# Designing a nanobody against an MxaD family protein

The target, an MxaD family protein from Alphaproteobacteria: MAQVSRSVALRAAPEAVWSVIGGFQALPGWHPAVESSYREDIDGVEHRRLGLKGGGEIVERSLGGDAHSYGYAIVSGPLPVADYVSTLTVAPAGSGSVVVWTSAFTPAAEGAEAVIAGVYEAGLAALAARF

The starting nanobody, numbered sequentially along the chain: DVQLVESGGGLVQPGGSLRLSCAASGFTFSIAIVGWFRQAPGKEREFIGAIFGALELTFYAVSVKGRFTISRDNSKNTLYLQMNSLRPEDTAVYYCAAVVLDSSDNKNFQYWGQGTLVTVSS

Folding the sequences together gives this model.
């Protein structure tokens, strides 16, 4: 079982950051690798069908959330992981925020941790550039 | 048939540079994960880095970040590894590998080239 965690400090208040990243369907608005997100409800549970910039899709199931956090699992997609669960959190840090993106998973290929870390780093760098 | 063929290996002095190529066929190269691994004698295979075509992102192992650059040419279905500031510790057989995304349940690097030897020695 592998774990990956990445974080970024932002000057914006947690509520401002969450207004951008907190919607379960919000990824296309901030993550550079995600082109689209469509909601699907399967057995009463919200899912997101993510269209990827280079082609292909990831389907993810919501695990629910708090005022400034949510969890999700990968149902299907091209990432080299199995049993993937993750949380995205915004917490206060001084007068600003810290965004923490953390996962646990079984690597399905060598380099899986680097792939997941790179996905988080790309998204968090885009947030750093915005805020 | 999926095929990956590496080339460009050879003998190079410490501090030198070398560029490896990997010619690919038999799959949709532009969306696949294609990457480089290496294996030194007596050691386990080590991930170097990969391009995840569907994300248009490139990822590197910490051990090579800043010294190695991965690139590709989708019109030629070719992956490249530019290696700079080479050290004796970079001596290894270098492999090109792919995850083909049209295989719905297989997320492993299931396709591998035969490898090309890089020797860094004076």
């Amino acid at each position: 079982m592998a774990q990956v965690s990445r974080s970024v400090a932002l000057r914006a208040a947690p509520e401002a950051v969450w207004s951008v990243i907190g919607g379960f369907q919000a990824l296309p608005g901030w993550h550079p690798a995600v082109e689209s997100s469509y909601r699907e409800d399967i057995d009463g549970v919200e899912h997101r069908r993510l269209g990827l910039k280079g082609g292909g899709e990831i389907v993810e199931r919501s695990l629910g959330g708090d005022a400034h956090s949510y969890g999700y699992a990968i149902v299907s997609g091209p990432l080299p992981v199995a049993d993937y669960v993750s949380t995205l959190t915004v917490a206060p840090a001084g007068s600003g925020s810290v965004v923490v993106w953390t996962s646990a998973f079984t690597p399905a290929a060598e380099g899986a941790e680097a792939v997941i870390a790179g996905v988080y780093e790309a998204g968090l760098a885009a947030l750093a550039a915005r805020f | 048939d999926v095929q990956l063929v590496e080339s460009g290996g050879g003998l190079v002095q410490p501090g030198g540079s070398l560029r490896l190529s990997c010619a690919a066929s038999g799959f949709t190269f532009s969306i696949a994960i294609v990457g480089w691994f290496r294996q030194a004698p007596g050691k386990e295979r080590e991930f170097i880095g990969a391009i995840f075509g569907a994300l248009e992102l490139t990822f590197y192992a910490v051990s090579v970040k800043g010294r190695f650059t991965i690139s590709r040419d989708n019109s030629k279905n070719t992956l490249y590894l530019q290696m700079n500031s080479l050290r004796p510790e970079d001596t290894a057989v270098y492999y090109c590998a792919a995850v083909v995304l049209d295989s719905s349940d297989n997320k492993n690097f299931q396709y591998w080239g035969q490898g090309t030897l890089v020797t860094v020695s004076s």

All structures and binding changes here are computed predictions, not measurements.

## 1. Isoleucine 31 to tyrosine and glycine 53 to proline

What these swaps do, basically, is reduce predicted binding relative to the starting design. The binder's Ile31 in CDR1 and Gly53 in CDR2 only graze the target loop around Gly54, and the variant cannot be placed reliably. Either tyrosine's bulk or proline's rigidity could be responsible. The starting design remains the running best.

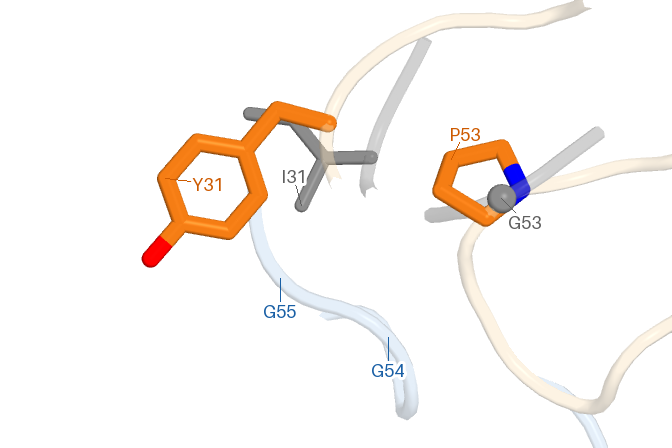
Isoleucine 31 to tyrosine and glycine 53 to proline, overlaid on the earlier pose, with old side chains gray, new ones orange and target Gly54 and Gly55 blue. Each close-up shows one of several predicted models, with close polar atoms joined by dashes; only those that persist from model to model count as bonds in the text.

## 2. Glutamate 56 to serine

When this CDR2 swap enters the running best, predicted binding declines. The binder's Glu56 rests against target Lys53 and Gly54, whereas the serine design has no dependable modelled position. Serine may lack the reach, or the negative charge, that suits a neighboring lysine.

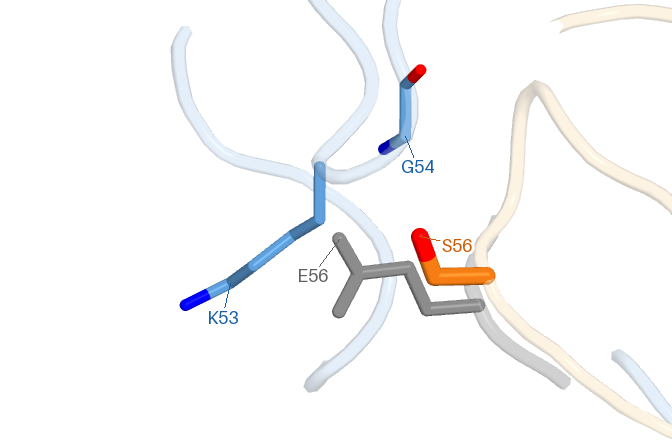
Glutamate 56 to serine, beside target Lys53 and Gly54.

## 3. Isoleucine 31 to leucine and phenylalanine 59 to leucine

In this variant, the binder's predicted hold is far stronger. Leu31 settles against target Gly55, which isoleucine only brushed. In CDR2, Leu59 keeps phenylalanine's contacts with Val115 and Gly118 on the target helix but gives up Ala114.

Elsewhere, binder Ile33 gains target Pro80 and Val115, target Gly111 passes from binder Phe47 to Phe37, and binder Lys107 loses its hydrogen bond to target Gly77. This suggests a small reseating, though neither swap can be credited alone. Both are carried forward.

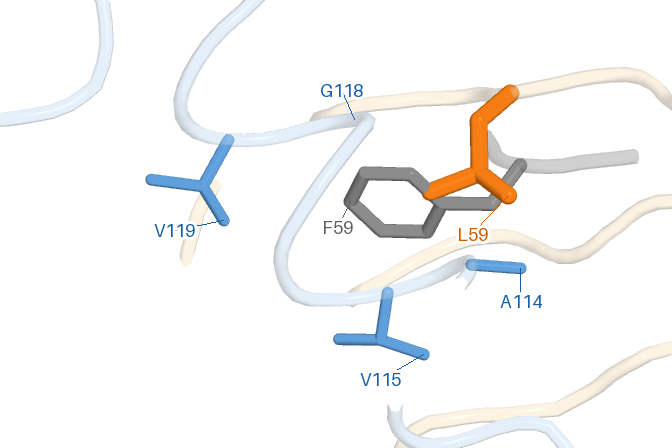
Phenylalanine 59 to leucine, with target Ala114, Val115, Gly118 and Val119.

## 4. Alanine 54 to leucine

This CDR2 swap sharply reduces predicted binding. The binder's Ala54 shares a main-chain hydrogen bond with the target's Gly54, and with leucine no trustworthy complex emerges. Backbones this close probably leave little room for a large side chain.

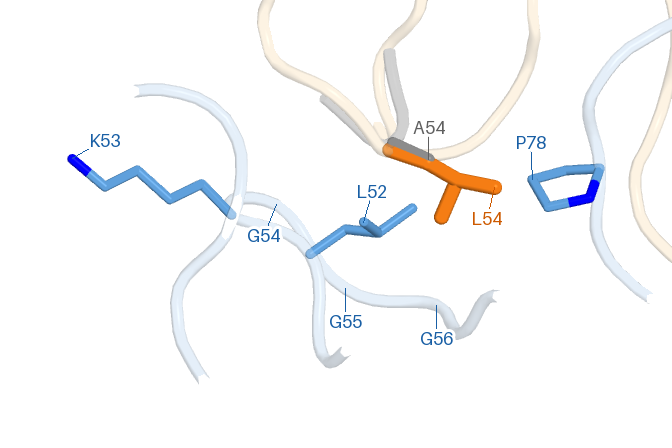
Alanine 54 to leucine, with target Leu52 through Gly56 and Pro78.

## 5. Isoleucine 33 to valine

When valine takes this CDR1 position, predicted binding falls steeply. The binder's Ile33 spans Pro80 in a target loop and Val115 in the target helix, while the valine design's placement is uncertain. One carbon shorter, valine may be unable to bridge these nonpolar surfaces.

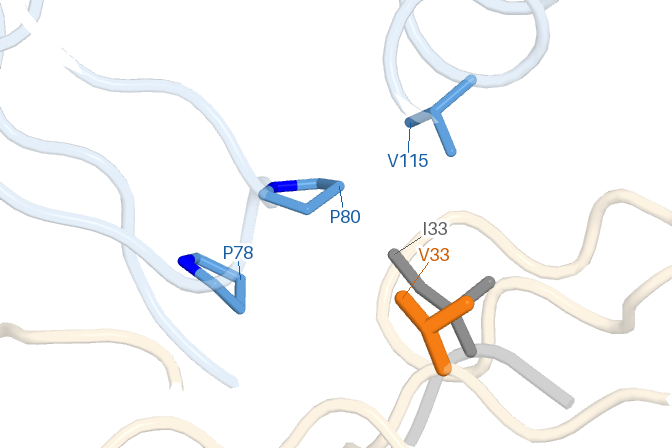
Isoleucine 33 to valine, near target Pro78, Pro80 and Val115.

## 6. Glutamate 56 to glycine and valine 99 to proline

In this design, the modelled hold is far weaker. Binder Glu56 had touched target Lys53 and Gly54, and Val99 in CDR3 had touched target Ala109. The new contacts cannot be read reliably. Glycine removes a side chain and proline constrains the backbone, so either could contribute.

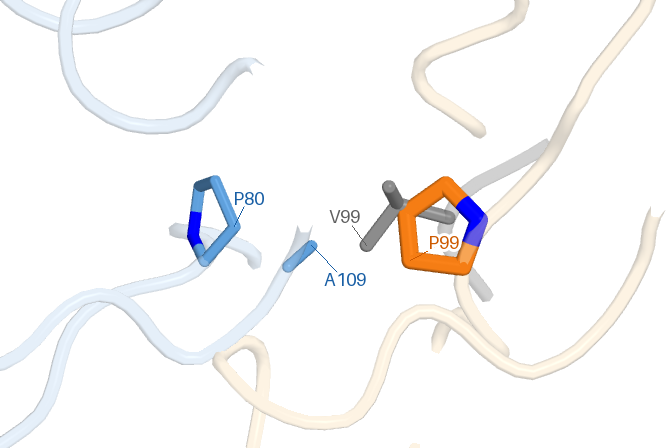
Valine 99 to proline, overlaid on the earlier pose, with target Pro80 and Ala109.

## 7. Serine 103 to tyrosine

What this CDR3 swap does is boost predicted binding greatly. Neither serine nor tyrosine keeps a consistent contact with the target at this stage, although binder Asn106 now leans on target Ser76. The ring may influence the loop's shape, but the contacts do not explain so large a gain. Tyr103 joins the running best.

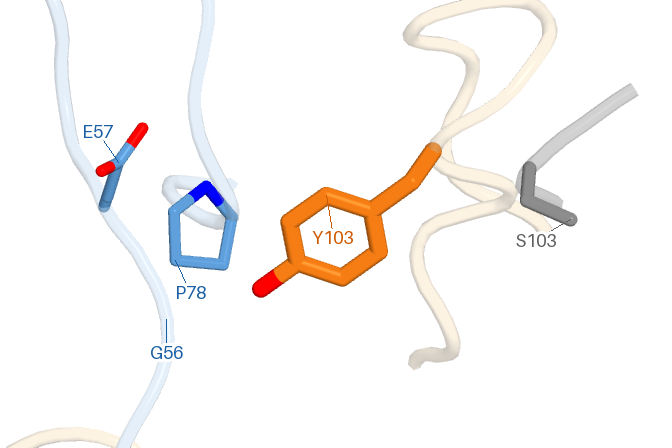
Serine 103 to tyrosine, with target Gly56, Glu57 and Pro78.

## 8. Asparagine 108 to histidine

When histidine is introduced here in CDR3, predicted binding improves. Asparagine hydrogen-bonds to the backbone of target Leu79 and touches Pro80. Histidine keeps both interactions, adds a bond to the backbone of target Gly77, and lies against Leu79 and Ala108. A flat, polar ring plausibly suits a loop offering both exposed backbone and nonpolar surface. The swap is kept.

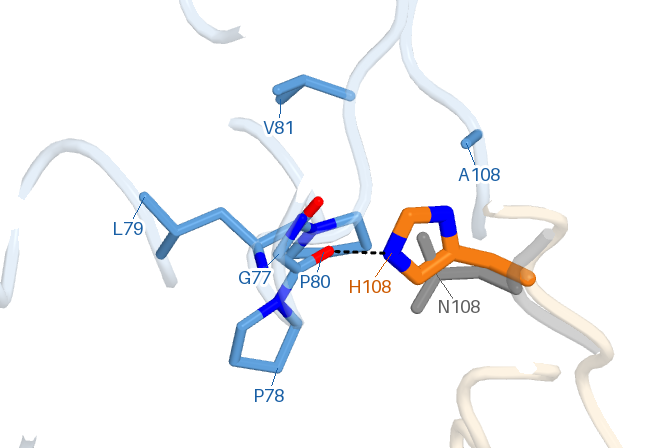
Asparagine 108 to histidine, with target Gly77 through Val81 and Ala108.

## 9. Glutamine 110 to arginine

With arginine at this CDR3 position, the predicted hold is much weaker. The binder's Gln110 sits against target Ala109 and Glu110 and hydrogen-bonds to the latter's backbone. The arginine design finds no convincing placement, despite the nearby opposite charge. Fit to the backbone may matter more here than charge.

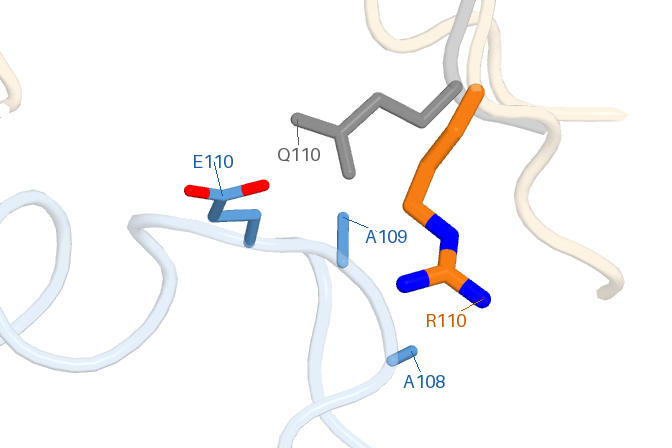
Glutamine 110 to arginine, beside target Ala108, Ala109 and Glu110.

## 10. Asparagine 106 to proline

The effect of this CDR3 swap is to lower predicted binding. Binder Asn106 hydrogen-bonds to the target backbone at Val75 and Gly77 and touches Ser76. Proline makes no lasting contact, and binder His108 also loses target Ala108. Proline cannot donate a hydrogen bond, which probably accounts for part of the loss.

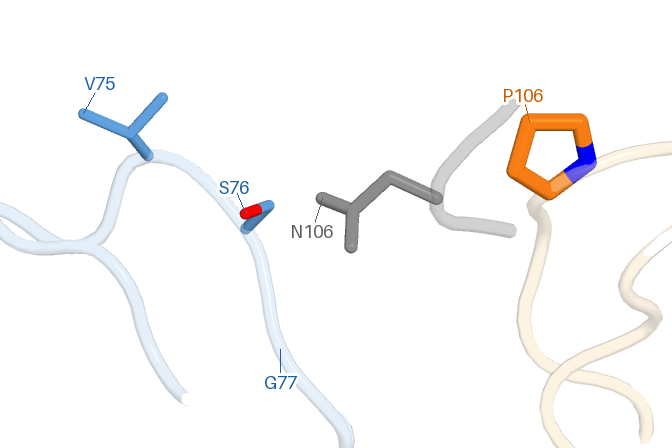
Asparagine 106 to proline, with target Val75, Ser76 and Gly77.

## 11. Glutamine 110 to tyrosine

When tyrosine replaces the binder's Gln110, predicted binding drops sharply. Glutamine's fit against target Ala109 and Glu110 gives way to an uncertain complex. Arginine and tyrosine differ chemically but are both larger than glutamine, suggesting that this site prefers a modestly sized hydrogen-bonding group.

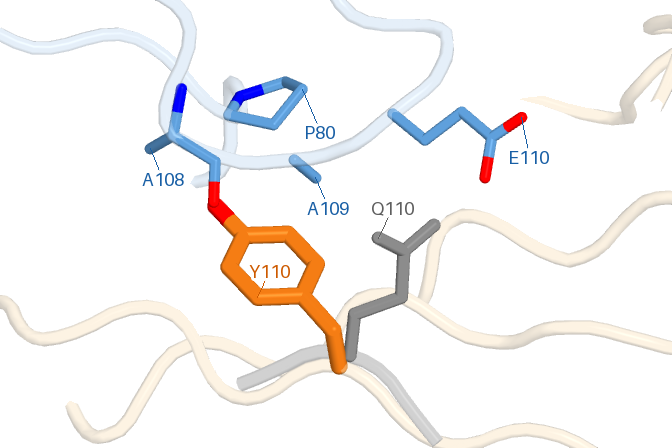
Glutamine 110 to tyrosine, with target Pro80 and Ala108 through Glu110.

## 12. Phenylalanine 52 to aspartate

In this CDR2 variant, the predicted hold is about unchanged. Binder Phe52 covers a nonpolar patch formed by target Pro78, Leu79 and Val115. Aspartate only skims the last two, while binder Ala54 picks up Pro78. That may compensate in part, but the contacts do not fully explain the tolerance. The running best keeps phenylalanine.

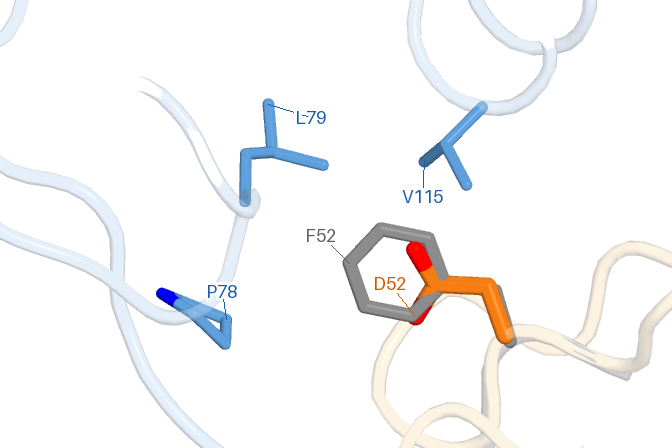
Phenylalanine 52 to aspartate, near target Pro78, Leu79 and Val115.

## 13. Leucine 101 to tyrosine

What this CDR3 swap does is raise predicted binding. Like leucine, tyrosine lies against target Gly77 and Pro78, but it also hydrogen-bonds to the Gly77 backbone. Binder Asn106 loses its own bond to Gly77, while binder Tyr103 gains one to the backbone of target Glu57. A ring with a polar group again seems to suit this loop, and Tyr101 is carried forward.

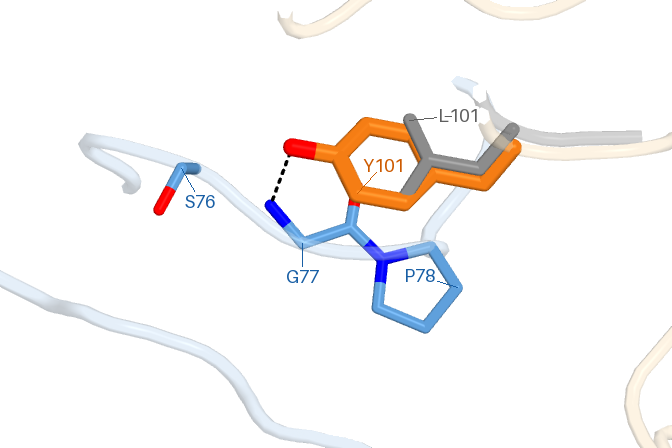
Leucine 101 to tyrosine, with target Ser76, Gly77 and Pro78.

## 14. Phenylalanine 52 to tyrosine

When this swap enters the running best, predicted binding declines. Tyrosine hydrogen-bonds to the backbone of target Ala114 and retains Val115, but leaves Pro78 and Leu79. Binder Leu57 and Leu59 also lose target Val119 and Val115, respectively. Since aspartate gave up packing here without a clear penalty, the likelier cause is that the added hydroxyl disturbs the neighbors' fit on the helix.

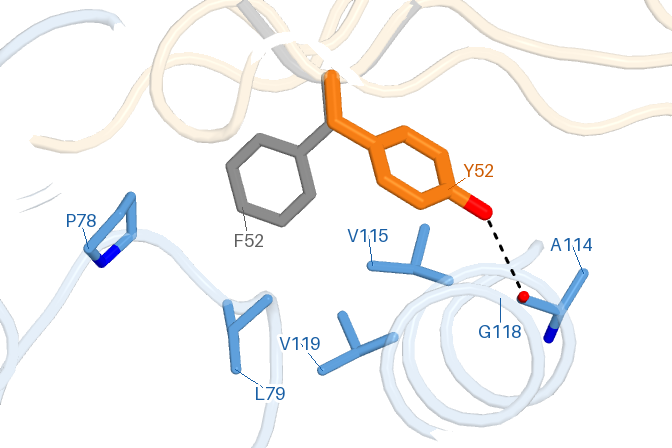
Phenylalanine 52 to tyrosine, with target Pro78, Leu79, Ala114, Val115 and Val119.

## 15. Leucine 31 to histidine and isoleucine 33 to methionine

With these CDR1 swaps, the modelled hold is weaker. His31 trades leucine's contact with target Gly55 for a hydrogen bond to the Gly54 backbone. Met33 keeps target Val115 but loses Pro80, and binder His108 gains a bond to the backbone of target Pro78. Losing isoleucine's bridge may outweigh the new bonds, consistent with the valine design, but the two swaps cannot be separated.

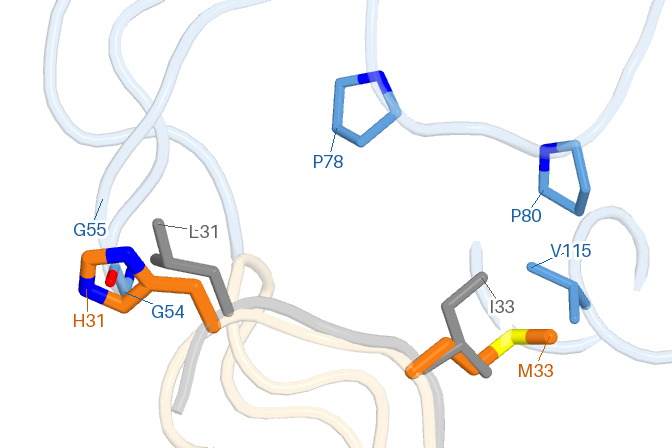
Leucine 31 to histidine and isoleucine 33 to methionine, with target Gly54, Gly55, Pro80 and Val115.

## 16. Glutamate 56 to lysine and tyrosine 101 to glutamate

Together, these swaps cut predicted binding severely, and the binder's position becomes unclear. Lysine puts a positive charge where glutamate met target Lys53, and Glu101 removes the ring that covered target Gly77 and Pro78. Repulsion, lost packing or the loss of tyrosine's hydrogen bond could each play a part.

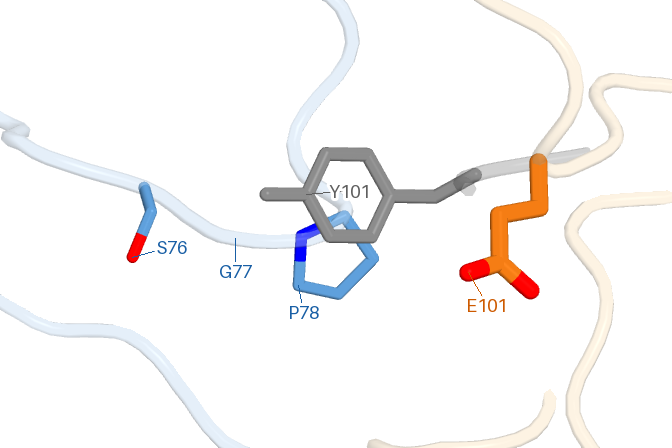
Tyrosine 101 to glutamate, overlaid on the earlier pose, with target Ser76, Gly77 and Pro78.

## 17. Valine 99 to isoleucine

When isoleucine takes this CDR3 position, predicted binding holds steady. It keeps valine's contact with target Ala109 and also reaches Pro80. Binder Ile33 and His108 already touch that proline, so further coverage may add little. Valine stays.

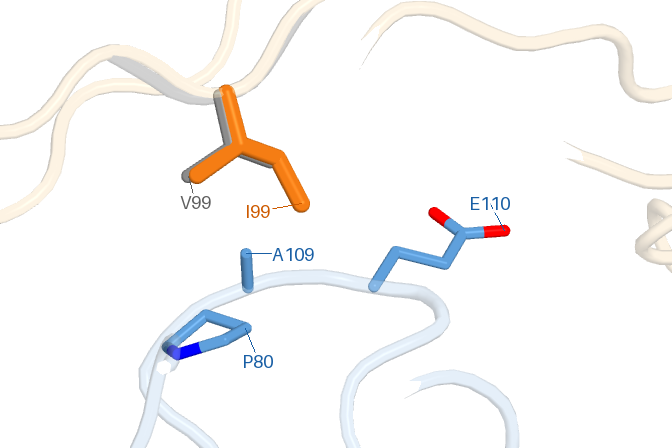
Valine 99 to isoleucine, with target Pro80, Ala109 and Glu110.

## What this target wants from a binder

The best design overall is design 13: DVQLVESGGGLVQPGGSLRLSCAASGFTFSLAIVGWFRQAPGKEREFIGAIFGALELTLYAVSVKGRFTISRDNSKNTLYLQMNSLRPEDTAVYYCAAVVYDYSDNKHFQYWGQGTLVTVSS

It combines isoleucine 31 to leucine, phenylalanine 59 to leucine, leucine 101 to tyrosine, serine 103 to tyrosine and asparagine 108 to histidine. Its interface is modelled with confidence, and its predicted binding is far better than the starting design's.

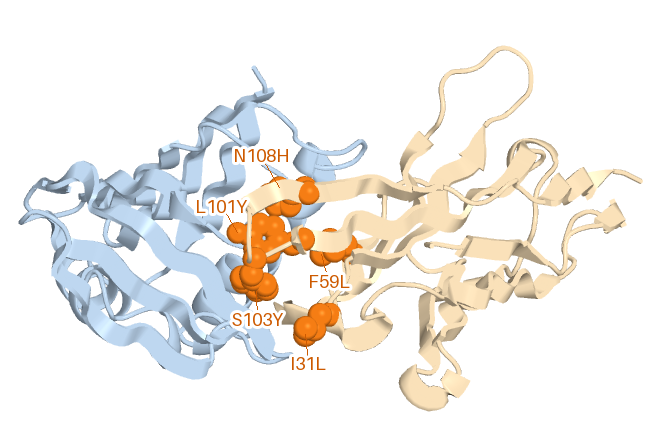
The final complex, with the target pale blue, the binder pale orange and side chains that differ from the start as orange spheres.

The predictions favor a CDR3 that hydrogen-bonds to exposed target backbone while lying close against it. Polar rings suit binder positions 101 and 108, along the target's Gly77 to Pro80 loop, and position 103, beside target Gly56 and Glu57. Amides suit binder positions 106 and 110, which bond to target Val75 and Glu110.

On the target helix, the predictions favor aliphatic side chains: the binder's Leu57 and Leu59, with Ile33 bridging target Val115 and Pro80. Against the target's Lys53 to Gly55 loop, they favor a small Ala54 and a long, acidic Glu56, accompanied by Leu31. The binder's framework contributes too, with Phe37 and Phe47 touching the target and Arg45 forming a salt bridge to target Glu110.

The swaps to avoid, by these predictions, are added bulk at binder positions 54 and 110, shorter side chains at 33 and 56, proline at 106 and tyrosine at 52. Aspartate at 52 and isoleucine at 99 are tolerated without gain. New hydrogen bonds appear most useful when the surrounding packing survives.